User: The target is the transcription modulator YdgT from Enterobacteriaceae.

Target sequence: MTVLDYLLKFRKISSLESLEKLFDHLNYSLTDTQEIVNMHRAADHRRAELVSGGKLFDVGQVPKSVWRFVQ

Starting antibody Fv, numbered sequentially along each chain: VH: QVQLVQSGAEVKKPGASVKVSCKASGYTSTRYAAHWVRQAPGQGLEWMGTILPLLGVTNYAQKFQGRVSMTRDTSTSTVYMELSSLRYEDTAVYYCARDSGGRALFAPWYGVTVLHYWGQGTLVTVSS VL: QSVLTQPASVSGSPGQSITISCTGTSSDVSDDDFVSWYQQHPGKAPKLMIYEDSERASGVSSRFSGSKSGNTASLTISGLQAEDEADYYCFSSLSPDNLVFGGGTKLTVL

A model of the two together, with the target as the first chain:
Amino acid sequence: MTVLDYLLKFRKISSLESLEKLFDHLNYSLTDTQEIVNMHRAADHRRAELVSGGKLFDVGQVPKSVWRFVQ
Amino acid sequence: QVQLVQSGAEVKKPGASVKVSCKASGYTSTRYAAHWVRQAPGQGLEWMGTILPLLGVTNYAQKFQGRVSMTRDTSTSTVYMELSSLRYEDTAVYYCARDSGGRALFAPWYGVTVLHYWGQGTLVTVSS
Amino acid sequence: QSVLTQPASVSGSPGQSITISCTGTSSDVSDDDFVSWYQQHPGKAPKLMIYEDSERASGVSSRFSGSKSGNTASLTISGLQAEDEADYYCFSSLSPDNLVFGGGTKLTVL
Repeated sequence: MTVLDYLLKFRKISSLESLEKLFDHLNYSLTDTQEIVNMHRAADHRRAELVSGGKLFDVGQVPKSVWRFVQ
Repeated sequence: QVQLVQSGAEVKKPGASVKVSCKASGYTSTRYAAHWVRQAPGQGLEWMGTILPLLGVTNYAQKFQGRVSMTRDTSTSTVYMELSSLRYEDTAVYYCARDSGGRALFAPWYGVTVLHYWGQGTLVTVSS
Repeated sequence: QSVLTQPASVSGSPGQSITISCTGTSSDVSDDDFVSWYQQHPGKAPKLMIYEDSERASGVSSRFSGSKSGNTASLTISGLQAEDEADYYCFSSLSPDNLVFGGGTKLTVL
């Protein structure tokens, strides 16, 4: 799955708490390095969207100023 | 308490390799990138590269491409920096530092790297 | 390659304020590139003072402040004290393979 494929999966989630549960599950269950990298990048992207009031950003287009609010 | 404890000082001959360790405690080491920074005697700080310990993903400064290798052992919460083909100008104190941009797991990719926690430094001397 | 330019040295008397500049090219430091500042006493590891251009690290005196305008970041130390005598480095993460320290500034308190 691509970064975008994982992001679309995470976009079904509207809370950071639920996002982190799905992230932890995928992080434990995935074994392929490229899949894990893509999933981690998508999770970070979705964290950025959720801390921005749910605003959607295209992949690679999250403003640097938003990242300071991602926990 | 967050601590980064590095291996002891080393003396190497030109052409040899050196491998410096950095053991993390007081935090989940796989959740934060680690950086290596060196400082030659009387000189400034020089960034060498980054490793994300969970995945082993690395990014190296172009100057060190082909000579540096950063690895990790997640079971011991330790990261390593190996510098090969040593030259006299590689004499320096080598620091490990934890990226405090752990809010974003790939902080270097997002431009938010902050080096909050530092190891004590490891002196590597290259002499004949 | 990318360079962050700092003055080699600055000096001030106890109680005065001083400012250390950190200037990149327009491509090296921009409105979107965060700058952090590190203090280093002789023989010690660097200590984070300022991050995200202007945020003080935990436990750092309010005498230290940071700002950024265009491609220049500034560290200001007010009420200079003897213990402020150290080397100071700016730092920015420009890309995943290009993280840059400034050349360093030696602060002398006279």

Advisor: Every structure and binding verdict here is a prediction drawn from a modelled interface, not a measurement.

User: The starting design has no reliable pose, so the contacts of light Glu52 in CDR-L2 are unknown. Does light E52Q weaken or strengthen the grip on the target?

Advisor: Neither, the predicted grip is essentially unchanged. Glutamine keeps the size and drops the charge, but the pose stays uncertain. The starting design remains the reference.

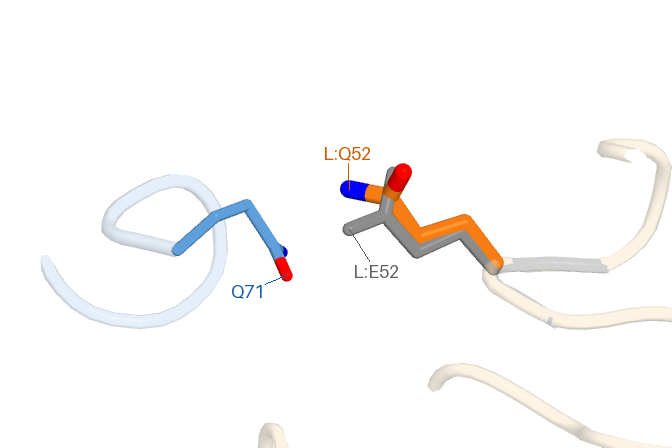
Light E52Q with target Gln71, the old binder laid onto the new pose, with the old side chain gray, the new one orange and the target blue. Here and below, any dashes link polar atoms that lie close in one sampled model; the description keeps to bonds found in a majority of the models.

User: Heavy Arg103 and Tyr110 in CDR-H3 have no assignable partners yet. Do heavy R103S and Y110G together make the binder stickier?

Advisor: No, it is predicted to be less sticky, and still has no settled pose. Removing large side chains may cost useful surface, but neither mutation can be blamed alone.

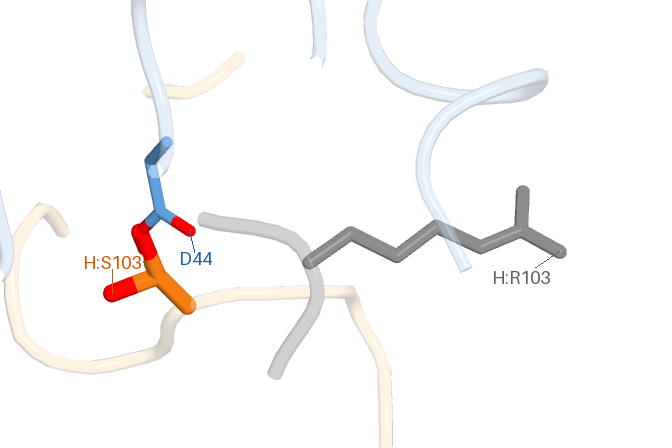
Heavy R103S with target Asp44, the old binder laid onto the new pose.

User: What heavy Ala104 in CDR-H3 touches is also unclear. Would heavy A104G help or hurt the interaction?

Advisor: Neither, really, in the prediction. Losing the methyl group leaves the placement unresolved, and the reference keeps alanine.

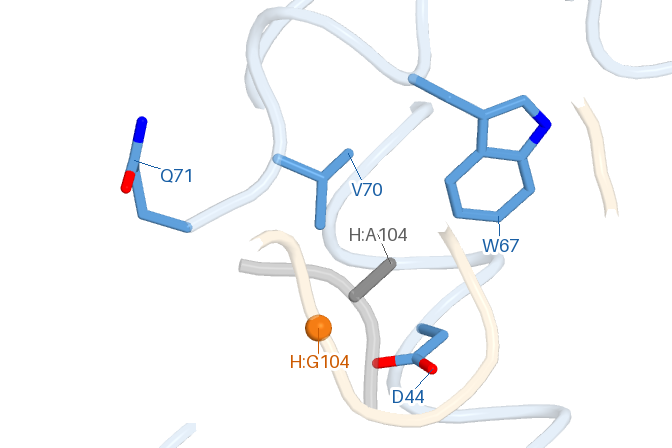
Heavy A104G with target Asp44, Trp67, Val70 and Gln71.

User: Heavy Phe106 in CDR-H3, like light Glu52, has no defined contacts. Would a design with heavy F106Y and light E52K outcompete the reference?

Advisor: No, it is expected to lose. It adds a hydroxyl and reverses a charge, and without a trustworthy pose there are no contacts to say which matters.

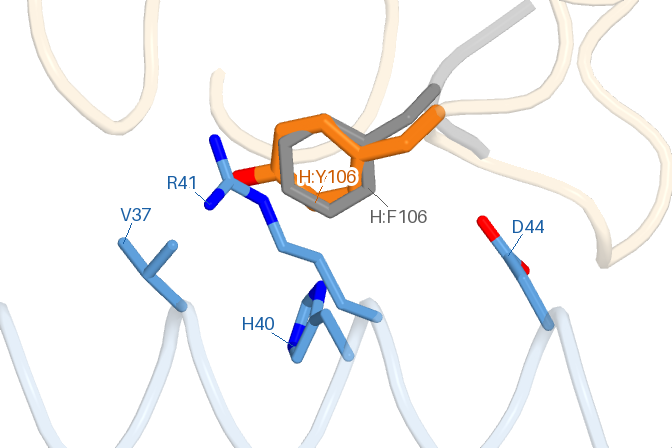
Heavy F106Y with target Val37, His40, Arg41 and Asp44.

User: Heavy Y110S alone, with the tyrosine's partners still unknown: good idea or bad idea for binding?

Advisor: Bad idea; predicted binding drops. The pose remains unclear, but both designs that shrink heavy Tyr110 fare worse, which suggests its aromatic side chain is useful.

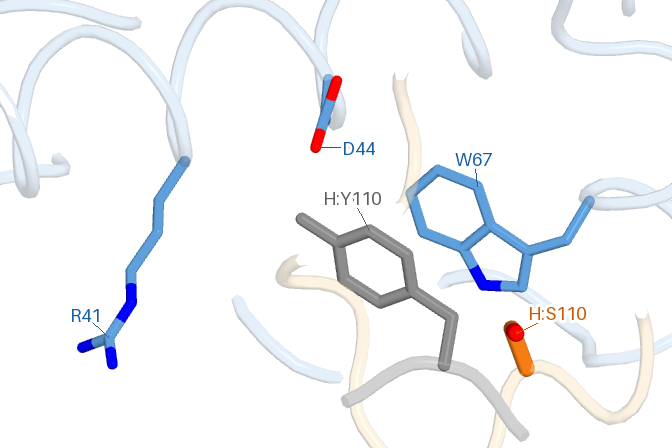
Heavy Y110S with target Arg41, Asp44 and Trp67.

User: Neither heavy Ala104 nor light Phe34 in CDR-L1 can yet be placed against the target. After heavy A104G with light F34D, does binding go down?

Advisor: Yes, computed binding goes down, again without a dependable pose. Since heavy A104G alone is neutral here, suspicion falls on the light-chain aspartate or on the combination.

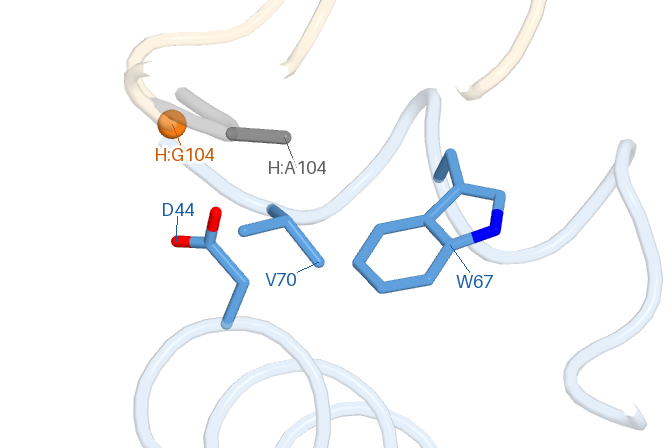
Heavy A104G with target Asp44, Trp67 and Val70.

User: Heavy Pro53 in CDR-H2 has no known contacts. Does heavy P53F weaken or strengthen the grip?

Advisor: It strengthens the predicted grip, and this design becomes the reference. The binder now has a readable pose, yet heavy Phe53 makes no consistent contact with the target. The benefit may be indirect, perhaps because replacing a rigid proline lets the loop settle differently.

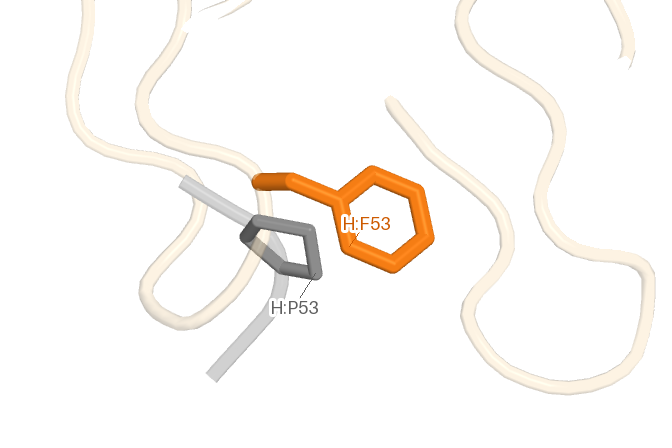
Heavy P53F, with no target residue close enough to be drawn.

User: In this reference, heavy Phe106 rests against target His40 and Arg41, and its backbone hydrogen-bonds to target Asp44. Does heavy F106L make the binder stickier?

Advisor: No, less sticky in the model. Leucine keeps the backbone bond and the contact with target Arg41 but loses His40. Other contacts shift too: heavy Leu55 leaves target Ile36 and Val37, while heavy Arg31 gains a salt bridge to target Glu20. The broad ring probably covers this stretch of helix better, and it stays.

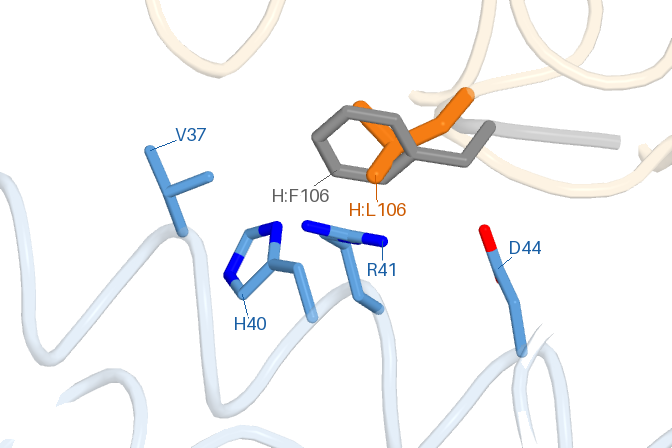
Heavy F106L with target Val37, His40, Arg41 and Asp44.

User: Heavy Leu54 in CDR-H2 only grazes target His40, and heavy Ser100 in CDR-H3 has no lasting target contact. Would heavy L54D with S100K help or hurt?

Advisor: They help, by the prediction, and both join the reference. Neither new side chain holds onto the target. However, heavy Arg103 now meets target Phe23, heavy Ala104 meets target Gln71, and the heavy Ala107 backbone bonds to target Asp44, although heavy Leu55 loses target Ile36 and Val37. The pair may seat CDR-H3 better, but their shares cannot be separated.

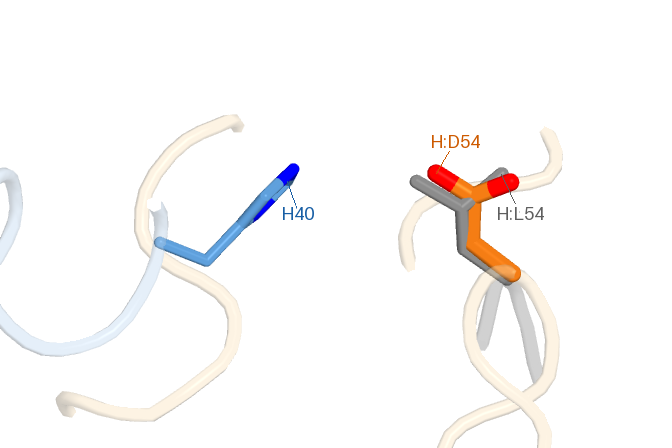
Heavy L54D with target His40.

User: Heavy Gly111 in CDR-H3 lightly brushes target Lys64 and Trp67. Would the heavy G111I design outcompete the reference?

Advisor: No, it is predicted to lose by a wide margin. Isoleucine does press against both residues, but heavy Arg103 loses target Phe23, heavy Ala104 loses its packing with target Gln71, and light Phe34 loses target Ser65. The branched side chain probably buys local contact by displacing the surrounding loops.

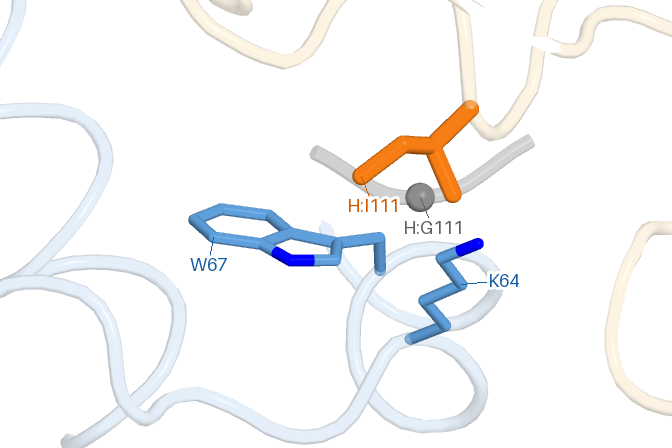
Heavy G111I with target Lys64 and Trp67.

User: Heavy Ala107 in CDR-H3 nestles against target Trp67 and Val70, with its backbone bonded to Asp44. Light Asp32 in CDR-L1 touches target Lys64 and hydrogen-bonds to its backbone. Heavy A107I plus light D32Y: good idea or bad idea?

Advisor: Bad idea; modelled binding drops sharply. Heavy Ile107 keeps none of alanine's contacts, light Tyr32 only skims target Lys64, and CDR-H3 loses packing with target Phe23 and Gln71. Added bulk is a plausible cause, at either site or both.

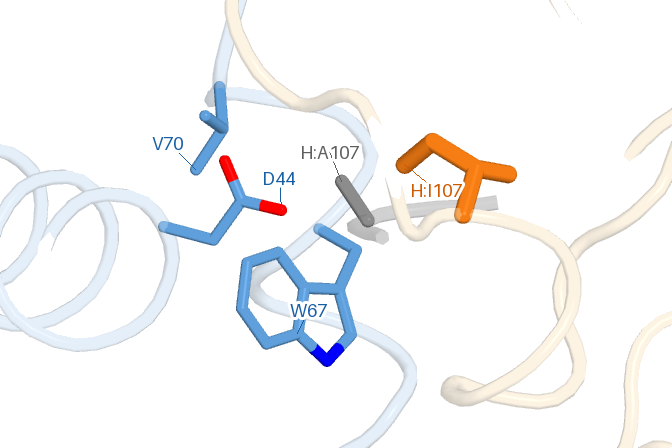
Heavy A107I with target Asp44, Trp67 and Val70.

User: Heavy Ala104 lies against target Val70 and Gln71 and pairs backbone to backbone with Gln71, while light Asp32 holds target Lys64. After heavy A104L with light D32L, does binding go down?

Advisor: Yes, predicted binding goes far down, and the binder no longer has a clear pose. Leucine may crowd the backbone pairing at heavy 104, and at light 32 it cannot make aspartate's hydrogen bond. Either could contribute.

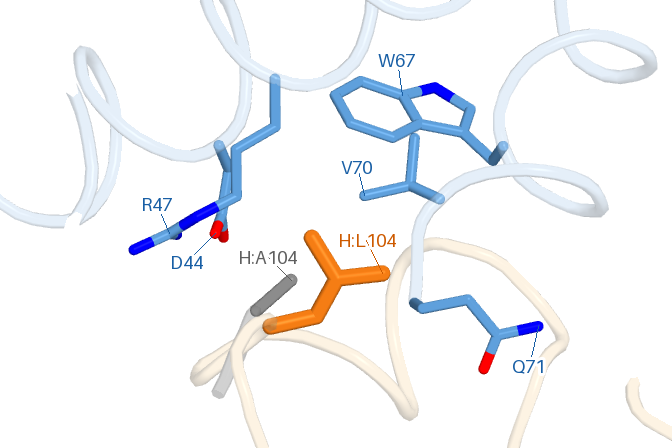
Heavy A104L with target Asp44, Arg47, Trp67, Val70 and Gln71.

User: Heavy Arg103 forms salt bridges with target Glu20 and Asp24 and leans on Phe23, though it sits near the positive target Arg47. Heavy Ala104 holds the target's C-terminal end. Do heavy R103D and A104T weaken or strengthen the grip?

Advisor: They greatly weaken the predicted grip, and the pose becomes unreliable. Aspartate would face an acidic patch, so repulsion is likely, while branched threonine may fit poorly beside target Gln71. This design does not separate the two effects.

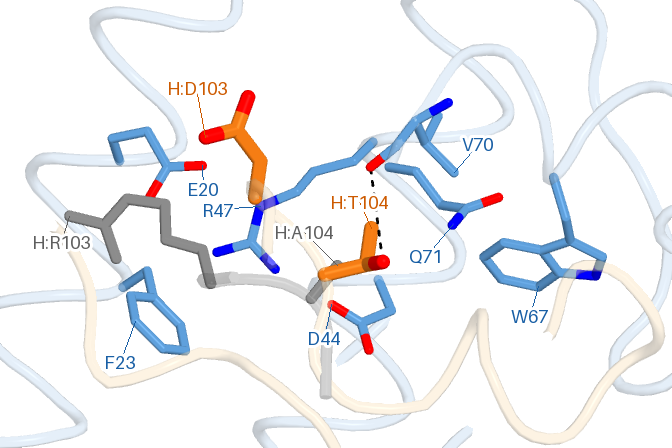
Heavy R103D and A104T with target Glu20, Phe23, Asp44, Arg47, Trp67, Val70 and Gln71.

User: Light Phe34 sits against target Lys64, Ser65 and Arg68. Does light F34R make the binder stickier?

Advisor: Yes, it is predicted to be much stickier, and this becomes the reference. Light Arg34 lies against target Arg68 despite their like charges. Elsewhere, heavy Val57 gains target Val37, and light Asp32 loses its packing with target Lys64. These contacts do not readily explain so large a gain. Arginines can stack, and acidic residues such as light Glu52 may offset the repulsion.

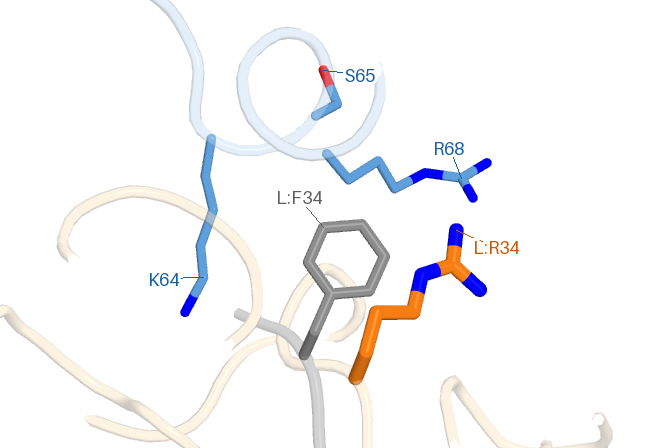
Light F34R with target Lys64, Ser65 and Arg68.

User: With light Arg34 now beside target Arg68, would light R34W help or hurt the interaction?

Advisor: It hurts the modelled interaction badly. Tryptophan still touches target Arg68, and light Asp32 gains a backbone hydrogen bond to that residue. But the salt bridge from light Glu52 to target Arg68 disappears, as do hydrogen bonds from heavy Tyr110 to target Arg41 and from light Ser93 to target Lys64. Arginine seems to suit this polar network better than either aromatic residue, and it stays.

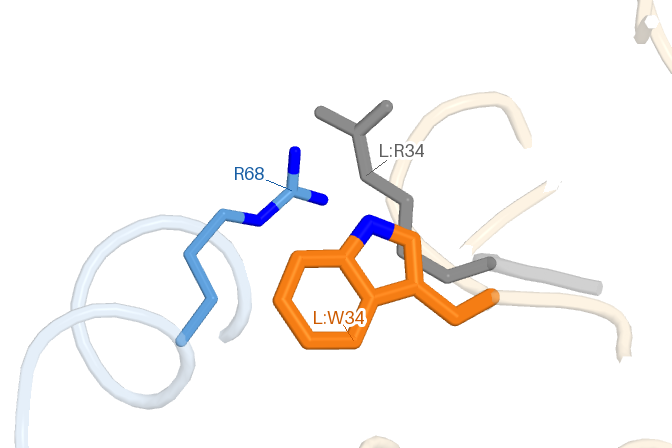
Light R34W with target Arg68.

User: Heavy Leu55 in CDR-H2 rests on target His40. Would the heavy L55N design outcompete the reference?

Advisor: No, it is expected to lose heavily, even though asparagine keeps that contact and adds a hydrogen bond to target His40. Heavy Arg31 gains target Glu20, Phe23 and Asp24, while heavy Arg103 loses target Phe23. The new contacts alone do not explain the loss; burying a polar amide or shifting the binder may cost more than they return.

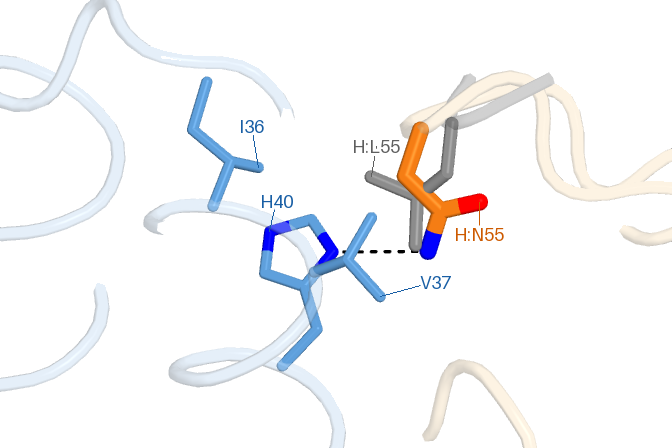
Heavy L55N with target Ile36, Val37 and His40.

User: Light Glu52 forms a salt bridge with target Arg68 in the reference. Light E52Y: good idea or bad idea for binding?

Advisor: Bad idea; computed binding drops. Tyrosine finds no stable partner on the target, and light Arg34 also stops packing against target Arg68. The acid probably helps hold those arginines together. Light E52Q is neutral in the starting design, but that design has neither light Arg34 nor a settled pose.

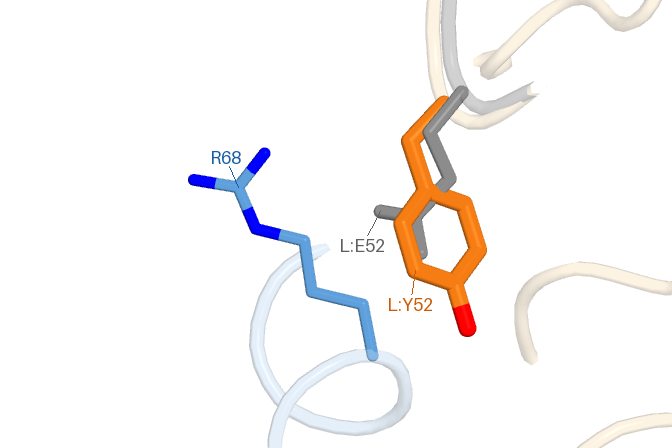
Light E52Y with target Arg68.

User: Heavy Ala104 now touches target Gln71 and shares a backbone hydrogen bond with it. After heavy A104G in this reference, does binding go down?

Advisor: Yes, predicted binding falls steeply, and no dependable pose remains. Glycine removes the methyl group and may loosen the backbone that pairs with target Gln71. The same mutation is neutral in the starting design, plausibly because there is no well-formed interface there to disrupt.

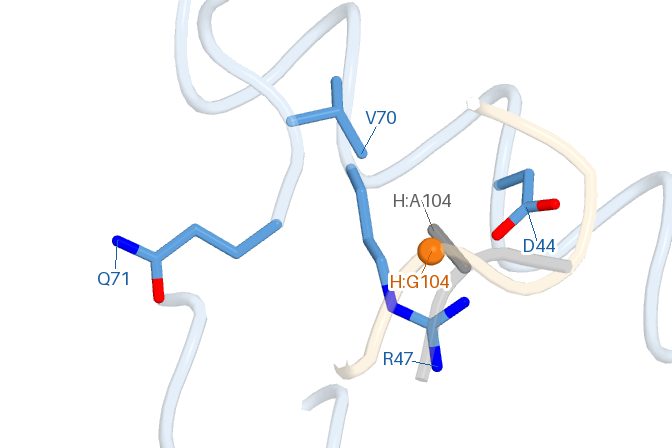
Heavy A104G with target Asp44, Arg47, Val70 and Gln71.

User: Which design is best overall?

Advisor: The one carrying heavy P53F, L54D and S100K with light F34R. It is predicted to bind far better than the start, and its interface is modelled with confidence.

Its sequence is: VH: QVQLVQSGAEVKKPGASVKVSCKASGYTSTRYAAHWVRQAPGQGLEWMGTILFDLGVTNYAQKFQGRVSMTRDTSTSTVYMELSSLRYEDTAVYYCARDKGGRALFAPWYGVTVLHYWGQGTLVTVSS VL: QSVLTQPASVSGSPGQSITISCTGTSSDVSDDDRVSWYQQHPGKAPKLMIYEDSERASGVSSRFSGSKSGNTASLTISGLQAEDEADYYCFSSLSPDNLVFGGGTKLTVL

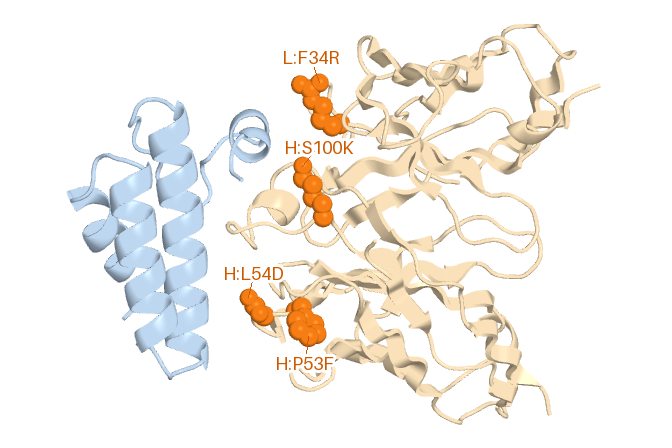
The whole final complex, with the target pale blue, the binder pale orange and the side chains that differ from the start as orange spheres.

User: What does this target want from a binder?

Advisor: The predictions favor an interface centered on CDR-H3, with the backbone of heavy Leu105, Phe106 and Ala107 hydrogen-bonded to target Asp44. Heavy Arg103 supplies a long, positive side chain for target Glu20, Phe23 and Asp24. Aromatic residues suit heavy 106, against target His40 and Arg41, and heavy 110, where tyrosine bonds to target Arg41 and rests on Trp67. Small residues appear to let the loop sit close: alanine at heavy 104 and 107, and glycine at heavy 111. The evidence at heavy 103 and 107 rests on contacts and paired mutations only.

On one flank, the models favor nonpolar heavy Leu55 and Val57 against target His40 and Val37. On the other, they favor a polar network, with light Asp33 and Ser93 at target Lys64, and light Arg34 and Glu52 at target Arg68. Heavy Phe53 and the heavy Asp54 and Lys100 pair seem to help indirectly.

The predictions argue against adding bulk at the small CDR-H3 positions, trimming heavy Ala104 to glycine once the loop is seated, shrinking the loop's aromatics, or facing the target's acidic patch with another acid. They also disfavor asparagine at heavy 55 and aromatic residues at light 34 or 52, where a local change disturbs contacts elsewhere in the interface.